Interviewer: The target is an archaeal Sel1 repeat family protein, possibly one domain of it: MISDSDVMEPLERAKFIIRMKDEPGYLDAYNILIRETKNDSVDACYYLGLMYARGQGVNKDYVSSRIWFEKGFEGGHPGCAYYLGMIYLNGLHVEKDPLKAKEYFLMAAGRGDVRAEYELGLIHFKDEGIPRDLEISASWMKLAAEHGHIEAQFVIGQYYKTGAGVEKDMPKAIRWLMTAALNNHQGAQVLLGNMYKNGDGVEANPDEAERWYEMADNNTRSF

The starting minibinder is: MDDDEYLFSTPDGEVVVLPKDDPRFAEIARSSLGRISVSDFKNPEQIRRFAENYRRNNRFRFDD

Predicted complex (target, then binder):
Amino acid sequence: MISDSDVMEPLERAKFIIRMKDEPGYLDAYNILIRETKNDSVDACYYLGLMYARGQGVNKDYVSSRIWFEKGFEGGHPGCAYYLGMIYLNGLHVEKDPLKAKEYFLMAAGRGDVRAEYELGLIHFKDEGIPRDLEISASWMKLAAEHGHIEAQFVIGQYYKTGAGVEKDMPKAIRWLMTAALNNHQGAQVLLGNMYKNGDGVEANPDEAERWYEMADNNTRSF
Amino acid sequence: MDDDEYLFSTPDGEVVVLPKDDPRFAEIARSSLGRISVSDFKNPEQIRRFAENYRRNNRFRFDD
């Protein structure tokens, strides 16, 4: 039997093995990735970083993981930048450094990493080494939400509902909350139920409220 | 205001439930991304599921 991994290009086969958590294939994936780094593959650096962070086919090793992410980052890989940002934000085998994390997130976001956009929204909200600035937070949350980040959709919906970092705008709040709720965000489903029950920014509608509450109750797996 | 409790979602992926008269209420409210009245949930199981989902979706991990 020929598996999907057997008909792929070597780099794509290695990525497939790692994403599908095909444990018997991890050694083969590792060897492919090491070879691809000799051909300057930044994707290979990224996946090696992940293998070491998770202990996939190698012993877990956060130092090796960071070194591979740094190499991929030098080559412009947005996911490497994102994970370096998370490493410094959380102090994973380095001293916690929110300013350095922000620098990495800015580079990741500039290269299209939506997770980094969301983290930039959080870092400007938290007041943990970077001063809180709700206008900057809202700008990043809106961008992440537009790019499909579901938690950001919920957050920007609430920002519009309360006027945090943006002018209060209940129609925009409802549109963002509905987007998150239709993407199976349970909190957004409950909040919409409440808003229709109480007529909060919409005309009260008990039937609509019950539909949202029922969706939240049947939500066995949020996004 | 009623005696309801409020569920707060923090940037660190945690869920905190406090009554309005808790001395920490103002601080937690300022530091939370959102709040939901506990009475807006259908039942305690829905609250538990919300908290589990929120932690799962907002806790850092090395995913692809």
């Amino acid at each position: 039997m020929i598996s999907d991994s057997d008909v792929m290009e070597p780099l794509e086969r290695a990525k497939f093995i790692i994403r599908m958590k095909d444990e018997p294939g991890y050694l083969d994936a590792y060897n492919i990735l090491i070879r691809e780094t000799k051909n300057d593959s930044v994707d290979a650096c990224y996946y090696l970083g992940l293998m070491y962070a998770r202990g996939q086919g190698v012993n877990k090793d956060y130092v090796s993981s960071r070194i591979w992410f740094e190499k991929g980052f030098e080559g412009g890989h947005p996911g490497c930048a994102y994970y370096l940002g998370m490493i410094y934000l959380n102090g994973l085998h380095v001293e916690k450094d929110p300013l350095k994390a922000k620098e990495y997130f800015l580079m990741a976001a500039g290269r299209g990493d939506v997770r980094a956009e969301y983290e930039l929204g959080l870092i400007h909200f938290k007041d943990e080494g970077i001063p809180r600035d709700l206008e900057i937070s809202a700008s990043w949350m809106k961008l992440a939400a537009e790019h499909g980040h579901i938690e950001a959709q919920f957050v920007i919906g609430q920002y519009y509902k309360t006027g945090a970092g943006v002018e209060k705008d209940m129609p925009k709040a409802i549109r963002w909350l509905m987007t998150a709720a239709l993407n199976n965000h349970q909190g957004a489903q409950v909040l919409l139920g409440n808003m229709y029950k109480n007529g909060d920014g919409v005309e009260a509608n008990p039937d609509e409220a019950e539909r949202w509450y029922e969706m939240a109750d049947n939500n066995t797996r949020s996004f | 205001m009623d005696d309801d409790e409020y569920l707060f979602s923090t940037p660190d992926g945690e869920v905190v439930v406090l009554p309005k008269d808790d001395p920490r209420f103002a601080e937690i409210a300022r530091s939370s991304l959102g709040r939901i009245s506990v009475s807006d949930f259908k039942n305690p199981e829905q609250i538990r599921r919300f908290a589990e989902n929120y932690r799962r979706n907002n806790r850092f991990r090395f995913d692809d």

Designer: Every structure and outcome here comes from computer prediction rather than laboratory measurement.

Interviewer: The first trial makes two binder mutations, Asp40Ser and Arg48Glu. Loop residue Asp40 hydrogen-bonds to the target's Asn194 and forms a salt bridge with its Lys197, while Arg48, in helix 2, has no lasting contact. Which way do they push predicted binding?

Designer: Upward, so this becomes the parent sequence. Ser40 keeps the hydrogen bond without the salt bridge, and Glu48 stays off the target. The bridge appears dispensable, but the contacts don't explain the gain.

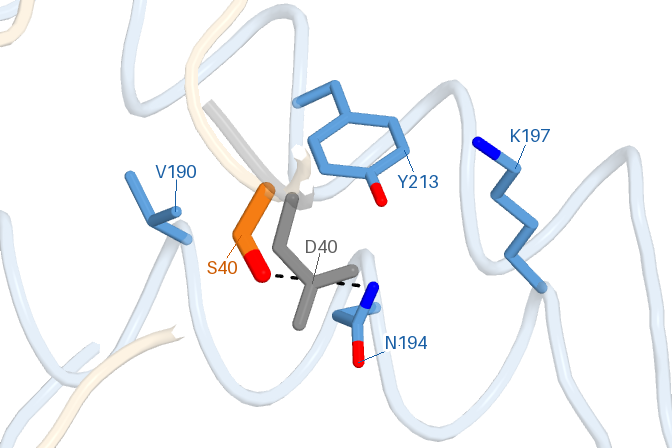
Asp40Ser near the target's Asn194 and Lys197, with the old side chain gray, the new one orange and target residues blue. Each close-up shows one of several predicted models, with close polar atoms joined by dashes; the discussion ignores those that don't recur across predictions.

Interviewer: Next come Arg35Trp, Ser40Glu and Asn53Gln. Arg35, in strand 3, grazes the target's Gln158, Ser40 bonds to its Asn194, and Asn53, in helix 2, rests against its Ser222. Would these likely compromise the hold?

Designer: Yes, the predicted hold weakens. Gln53 gains hydrogen bonds around the target's Gln186 and Asn219, and Trp35 still only grazes. Glu40 loses the Asn194 bond, perhaps through being too long, though any of the three could be responsible.

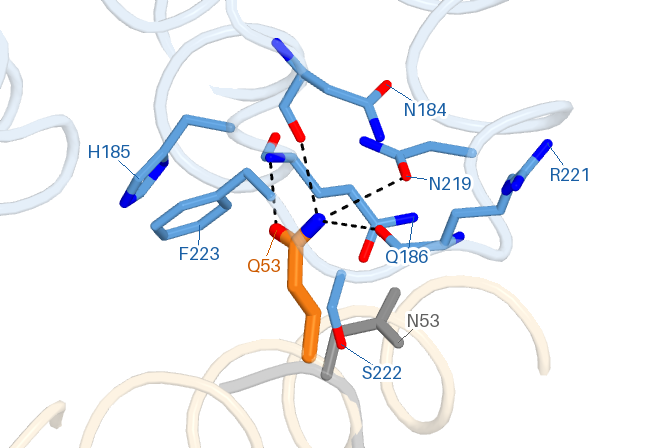
Asn53Gln among the target's Asn184, Gln186, Asn219, Arg221 and Phe223.

Interviewer: The binder's loop residue Phe62 nestles among the target's Leu50, Ala53, Tyr62, Phe69, Tyr83, Ile87 and Leu92, and its backbone bonds to the target's Arg54. Is Phe62Val a predicted upgrade over the parent sequence?

Designer: No, a large downgrade. The model can no longer place the binder reliably. Valine is probably too small to fill this hydrophobic pocket, suggesting that the ring is an anchor.

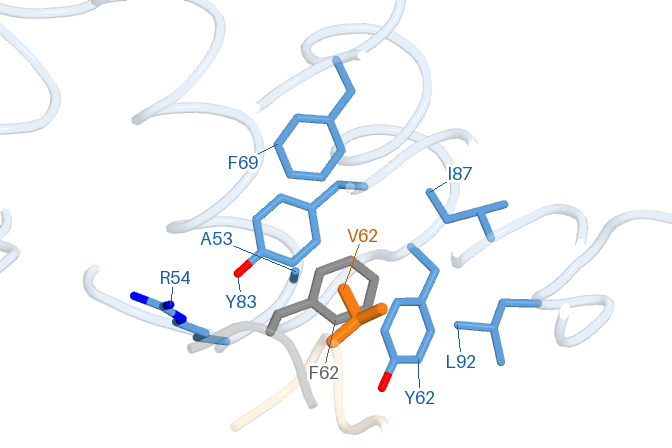
Phe62Val with the target's Tyr62, Phe69, Tyr83, Ile87 and Leu92.

Interviewer: Suppose someone swaps in Tyr54Val in helix 2, where the tyrosine lies against the target's Glu151. Would predicted binding improve?

Designer: No, it declines. Val54 loses that contact, as does the binder's Asn58, although its Asn53 gains a bond to the target's Gln186. Valine likely lacks the reach, and its branched shape also suits helices poorly.

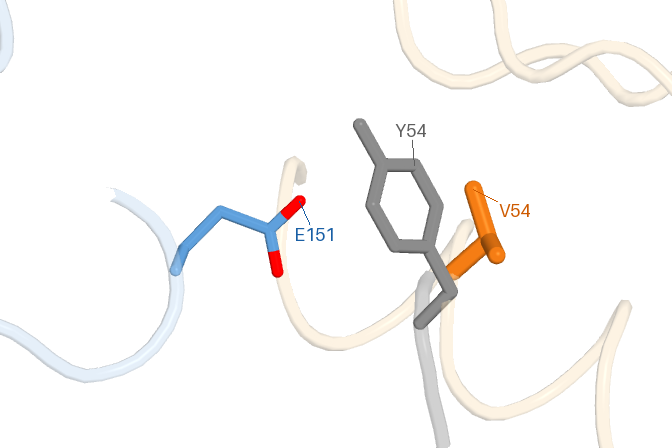
Tyr54Val beside the target's Glu151.

Interviewer: Consider Arg30Ser, Gly34Thr and Phe41Ile. Arg30, in helix 1, makes a backbone hydrogen bond to the target's Arg132, Gly34 in strand 3 skims its Gln158, and loop residue Phe41 leans on its Val190. Where does predicted binding go?

Designer: Sharply downward, with no trustworthy arrangement of the complex. Losing the ring at 41 or crowding the strand at 34 might matter, but these effects can't be separated.

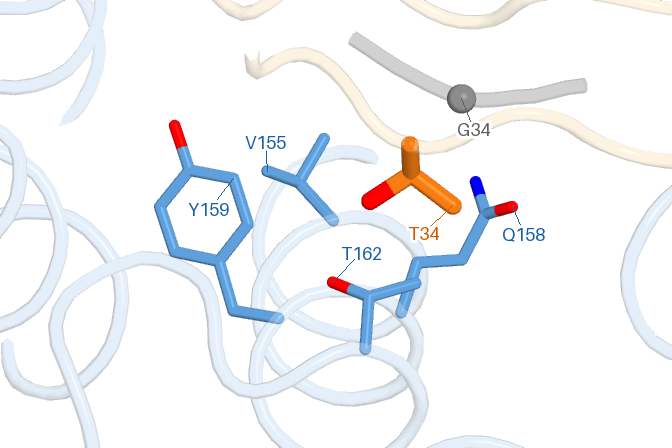
Gly34Thr laid onto the earlier design's pose, near the target's Val155, Gln158 and Tyr159.

Interviewer: Loop residue Pro11 sits against the target's Phe125 and Lys126, and Arg35 brushes its Gln158. Would Pro11Met with Arg35Ile likely compromise the hold?

Designer: Yes, severely, according to the prediction. Both new residues keep similar contacts, but the binder's Ile36 loses the target's Gly187, and its Phe50 loses packing against the target's Gln186. A looser loop or altered strand may shift how the binder sits.

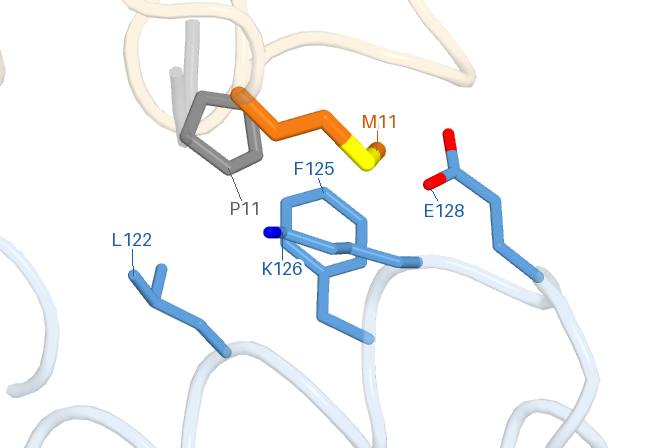
Pro11Met near the target's Leu122, Phe125, Lys126 and Glu128.

Interviewer: Leu33, in strand 3, contacts the target's Leu122, Phe125 and Val155. Is Leu33Val expected to beat the parent sequence?

Designer: No, it's a predicted downgrade. Valine keeps Phe125 and Val155 but misses Leu122. Being a carbon shorter, it probably covers this hydrophobic patch less completely.

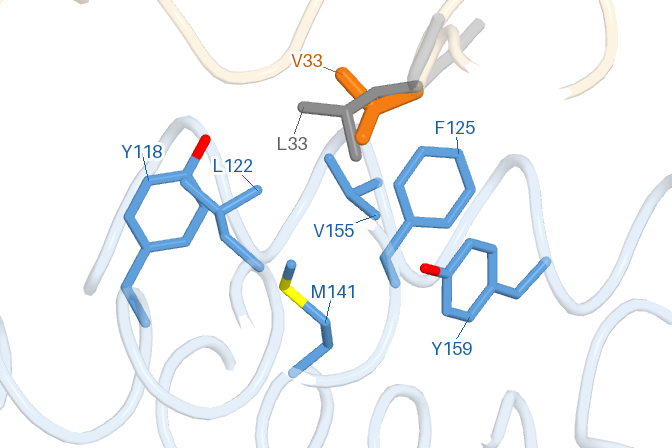
Leu33Val with the target's Leu122, Phe125 and Val155.

Interviewer: Suppose we take Ile36Tyr, Ser40Ile and Phe60Met. Ile36, in strand 3, meets the target's Gly187, Ser40 bonds to its Asn194, and loop residue Phe60 lies on its Tyr83 and Met86. Would that be an upgrade?

Designer: No, a steep predicted downgrade, and the binder's placement becomes uncertain. Tyrosine adds bulk, isoleucine has no hydroxyl to bond with, and methionine gives up a flat ring. Any of these could contribute.

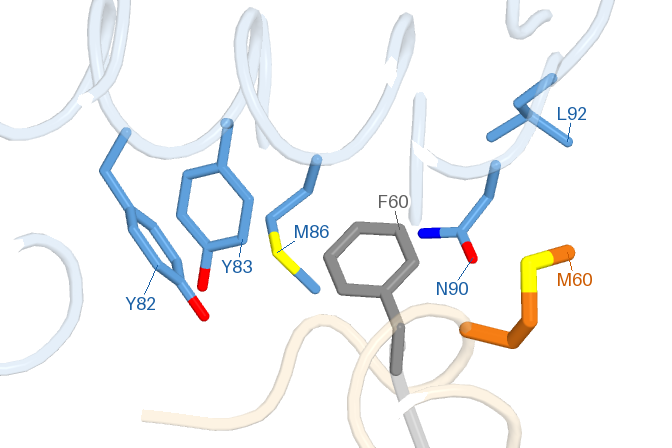
Phe60Met near the target's Tyr83, Met86 and Leu92.

Interviewer: The binder's Arg30 makes its backbone bond to the target's Arg132, with the two positive side chains close together. In which direction does Arg30Asp push predicted binding?

Designer: Upward, and it's carried forward. Asp30 keeps the backbone bond and adds a salt bridge to Arg132, so repulsion likely becomes attraction. Elsewhere, the binder's Asn58 gains a bond to the target's Glu151, while its Phe62 loses touch with the target's Ile87.

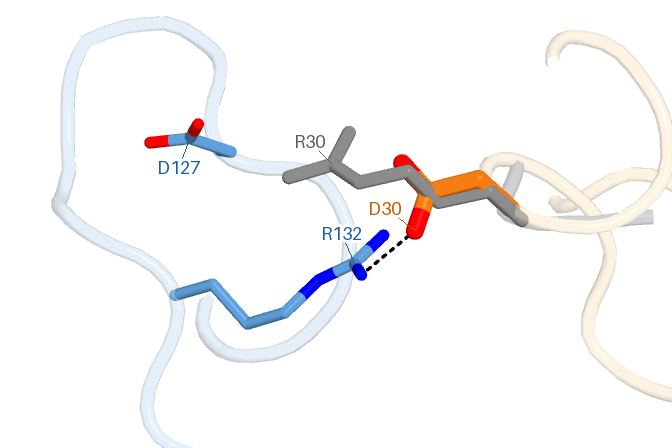
Arg30Asp beside the target's Asp127 and Arg132.

Interviewer: Now Asp3Pro, Gly34Leu and Gln46Ser. Asp3 is in a loop clear of the target, Gly34 skims the target's Gln158, and Gln46, in helix 2, lightly touches its Gln186, Val190, Ala216 and Asp217. Is the hold likely to suffer?

Designer: Unlikely; it's predicted to tighten, and all three join the parent sequence. Leu34 reaches the target's Phe154, Ser46 hydrogen-bonds to its Asp217, and Pro3 stays clear. The binder's Leu33 gains a backbone bond to the target's Gln158 but loses its Leu122, and Ile36 shifts onto the target's Val190. Added hydrophobic cover and hydrogen bonds plausibly help, though no mutation can be credited alone.

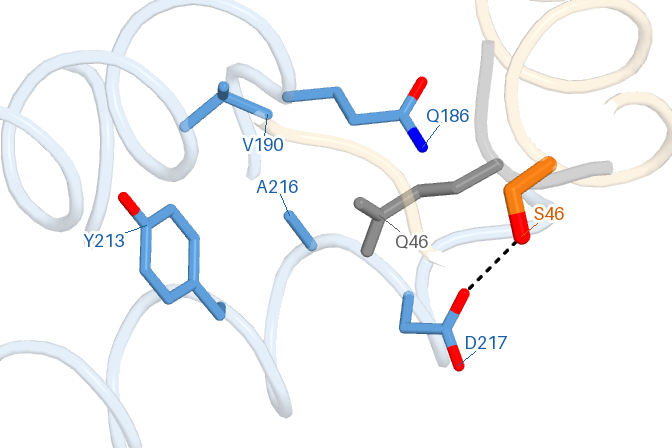
Gln46Ser near the target's Gln186, Val190, Ala216 and Asp217.

Interviewer: Loop residue Arg61 only brushes the target's Tyr83. Is Arg61Asn an upgrade over the parent sequence?

Designer: No, it's a sideways move in the prediction, and isn't kept. Asn61 makes no lasting contact. This side chain seems to contribute little, despite lying between the binder's Phe60 and Phe62.

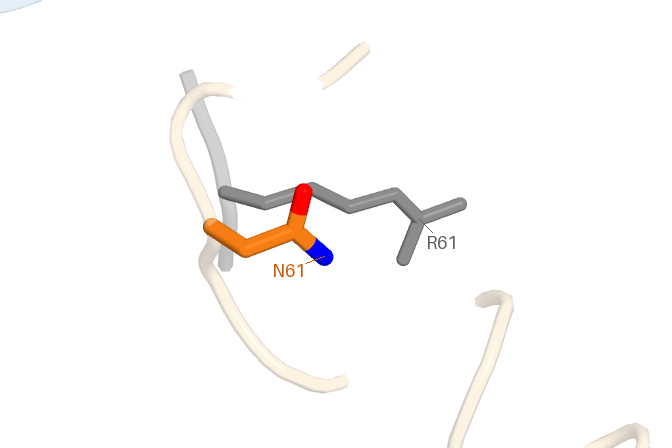
Arg61Asn, with no target residue close enough to be drawn.

Interviewer: Suppose someone introduces Pro11Ser, Asp30Glu and Asp64Glu. Pro11 now contacts the target's Lys126 and Glu128, Asp30 pairs with its Arg132, and Asp64, at the binder's tail, bonds to its Tyr46. Would predicted binding improve?

Designer: No, it's more of a wash, so the parent sequence stays. Ser11 hydrogen-bonds to Lys126 and Glu128, while both longer glutamates give up their bonds for glancing contacts. The binder's Asp63 gains a backbone bond to the target's Arg54. Gains and losses may cancel.

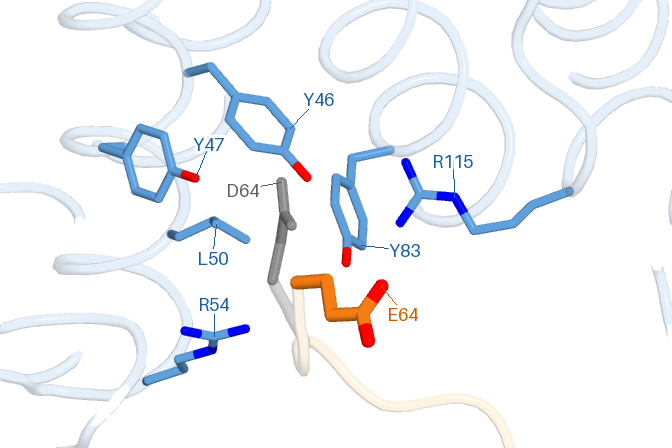
Asp64Glu near the target's Tyr46, Leu50, Arg54, Tyr83 and Arg115.

Interviewer: Take Asp30Ser with Phe60Trp. Asp30 has its salt bridge to the target's Arg132, and Phe60 rests on its Tyr83 and Met86. Which way does predicted binding move?

Designer: Downward. Ser30 keeps only the backbone bond. Trp60 adds a hydrogen bond to the target's Tyr82 and reaches its Asn90 and Leu92, but the binder's Phe62 loses the target's Leu50, and Asp63 loses its bond to the target's Tyr83. The missing charge, a loop displaced by the bigger ring, or both may be at fault.

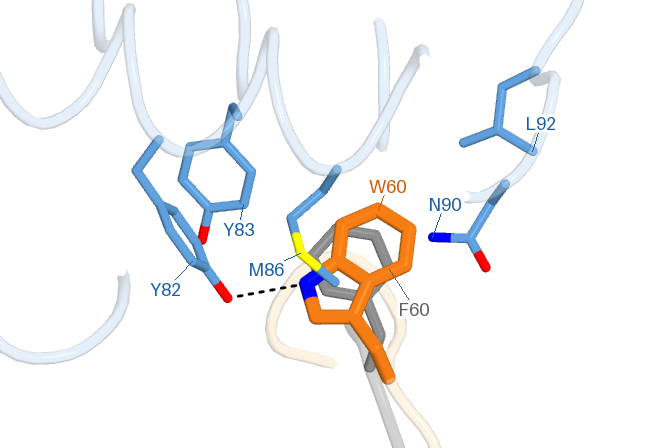
Phe60Trp among the target's Tyr82, Tyr83, Met86, Asn90 and Leu92.

Interviewer: Phe50, in helix 2, lies over the target's Gln186 and Gly187. Would Phe50Leu likely compromise the hold?

Designer: Yes, the modelled hold loosens. Leu50 keeps Gln186 but loses Gly187, and the binder's Ser40 loses its bond to the target's Asn194. Glycine leaves the target's backbone exposed, and a flat ring probably covers it better than leucine does.

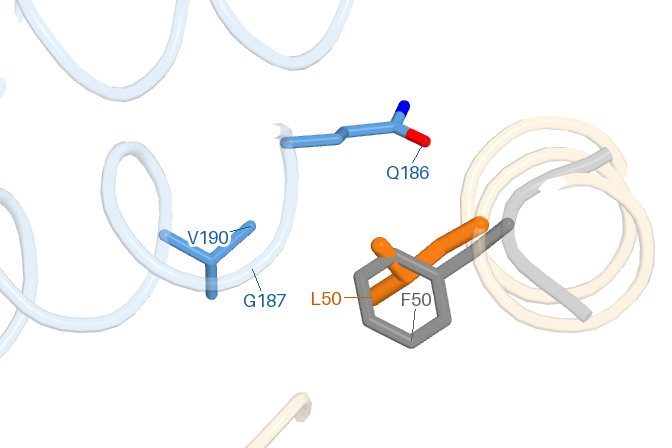
Phe50Leu against the target's Gln186, Gly187 and Val190.

Interviewer: What about Leu34Ile, Lys42Asn and Phe50Tyr? Leu34 contacts the target's Phe154, loop residue Lys42 grazes its Asp217, and Phe50 covers its Gln186 and Gly187. Are they an upgrade over the parent sequence?

Designer: No, a large predicted downgrade. Ile34 keeps Phe154, Asn42 bonds to Asp217, and Tyr50 retains Gly187 with a backbone bond to Gln186. However, the binder's Leu33 loses its bond to the target's Gln158, and Ile36 leaves the target's Val190. Branching near the backbone at 34 or the added hydroxyl at 50 may displace the strand.

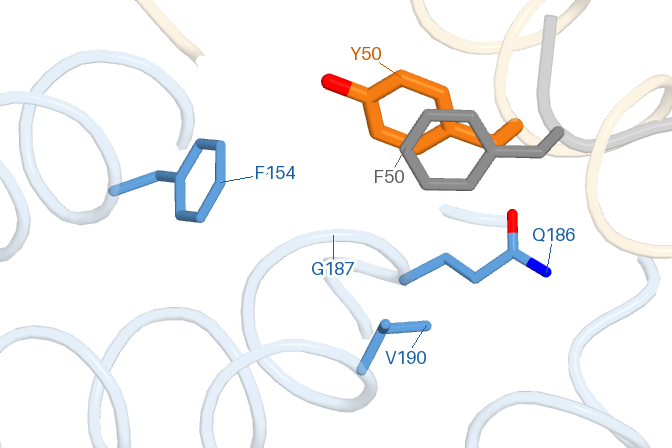
Phe50Tyr near the target's Phe154, Gln186, Gly187 and Val190.

Interviewer: Suppose we swap in Ile36Val, Ile47Leu and Asn58His. Ile36 touches the target's Val190. In helix 2, Ile47 has no lasting contact, and Asn58 only skims the target's Tyr118 and Glu151. Would that be an upgrade?

Designer: Yes, a predicted upgrade, giving a new parent sequence. Val36 keeps Val190, Leu47 stays off the target, and His58 both presses against Glu151 and hydrogen-bonds to it. The binder's Pro11 trades the target's Glu128 for its Leu122 and Phe125. Histidine is a plausible contributor, but the other two may improve the binder's own packing.

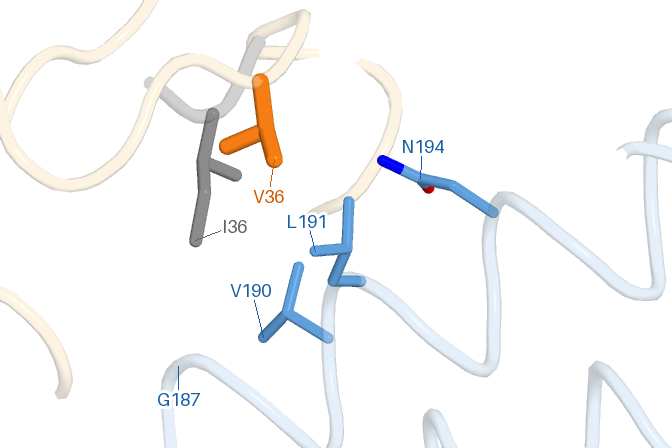
Ile36Val near the target's Gly187, Val190, Leu191 and Asn194.

Interviewer: In helix 2, Ser46 bonds to the target's Asp217, and Arg56 to the backbone of its Thr220. In which direction do Ser46Gln and Arg56Glu push predicted binding?

Designer: Far downward. Gln46 still bonds to Asp217, whereas Glu56 loses contact. Glutamate can't donate a hydrogen bond as arginine does, which may explain the drop, though the extra bulk at 46 could also matter.

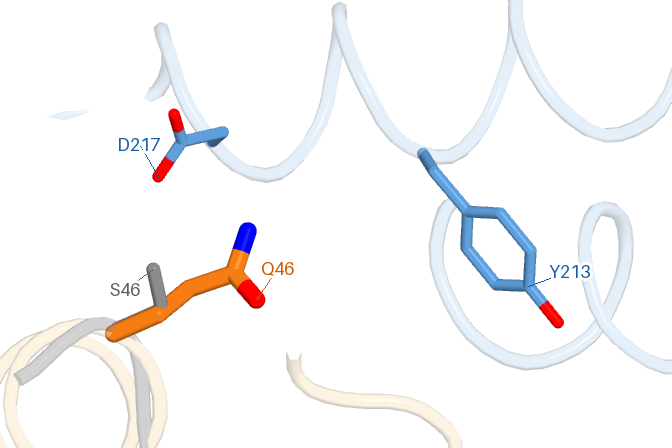
Ser46Gln beside the target's Tyr213 and Asp217.

Interviewer: Glu52, also in helix 2, has no lasting contact with the target. Would Glu52Asp likely compromise the hold?

Designer: Unlikely; the predicted hold stays about the same, and the parent sequence is retained. Asp52 keeps the charge and also stays off the target, so there is probably little to gain or lose.

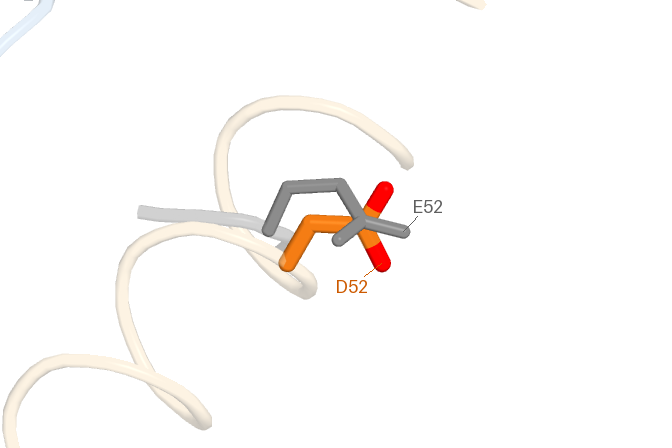
Glu52Asp, with no target residue near enough to be drawn.

Interviewer: Which design comes out best overall?

Designer: The one carrying Asp3Pro, Arg30Asp, Gly34Leu, Ile36Val, Asp40Ser, Gln46Ser, Ile47Leu, Arg48Glu and Asn58His. Its predicted binding is far better than the starting design's, and its interface is modelled with confidence.

Its sequence is: MDPDEYLFSTPDGEVVVLPKDDPRFAEIADSSLLRVSVSSFKNPESLERFAENYRRNHRFRFDD

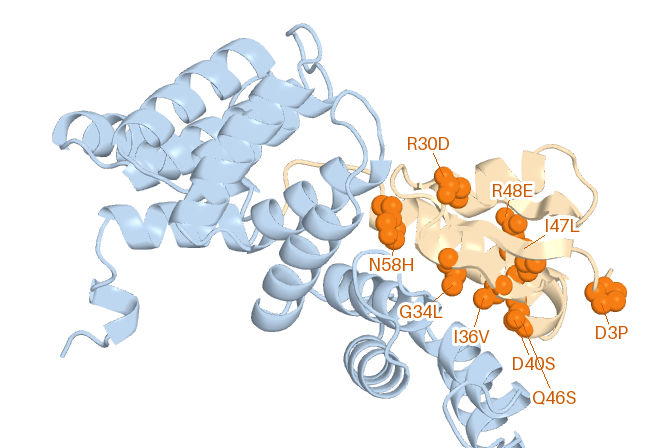
The whole final complex, with the target pale blue, the binder pale orange and side chains that differ from the start as orange spheres.

Interviewer: So what does this target want from a binder?

Designer: The predictions favor well-fitted hydrophobic side chains along an extended surface. Single mutations give the clearest support for Phe62 in the pocket around the target's Phe69 and Ile87, Phe50 over its Gln186 and Gly187, Leu33 by its Phe125 and Val155, and Tyr54 near its Glu151. Shrinking any of these lowers predicted binding, most severely at 62. A single mutation also supports aspartate at 30, facing the target's Arg132.

The evidence elsewhere comes from combined mutations and is less certain. It favors Leu34 against the target's Phe154, Val36 and Phe41 against its Val190, and Phe60 on its Tyr83 and Met86. It also favors hydrogen-bond donors of suitable reach: Ser40 for the target's Asn194, Ser46 for its Asp217, Arg56 for its Thr220 backbone, and His58 for its Glu151. The binder's positions 52 and 61 appear tolerant.

Avoid underfilling the hydrophobic sites or placing a positive charge beside the target's Arg132. Be wary, too, of gaining contacts at one spot while loosening others, since several variants with new hydrogen bonds are predicted to bind worse.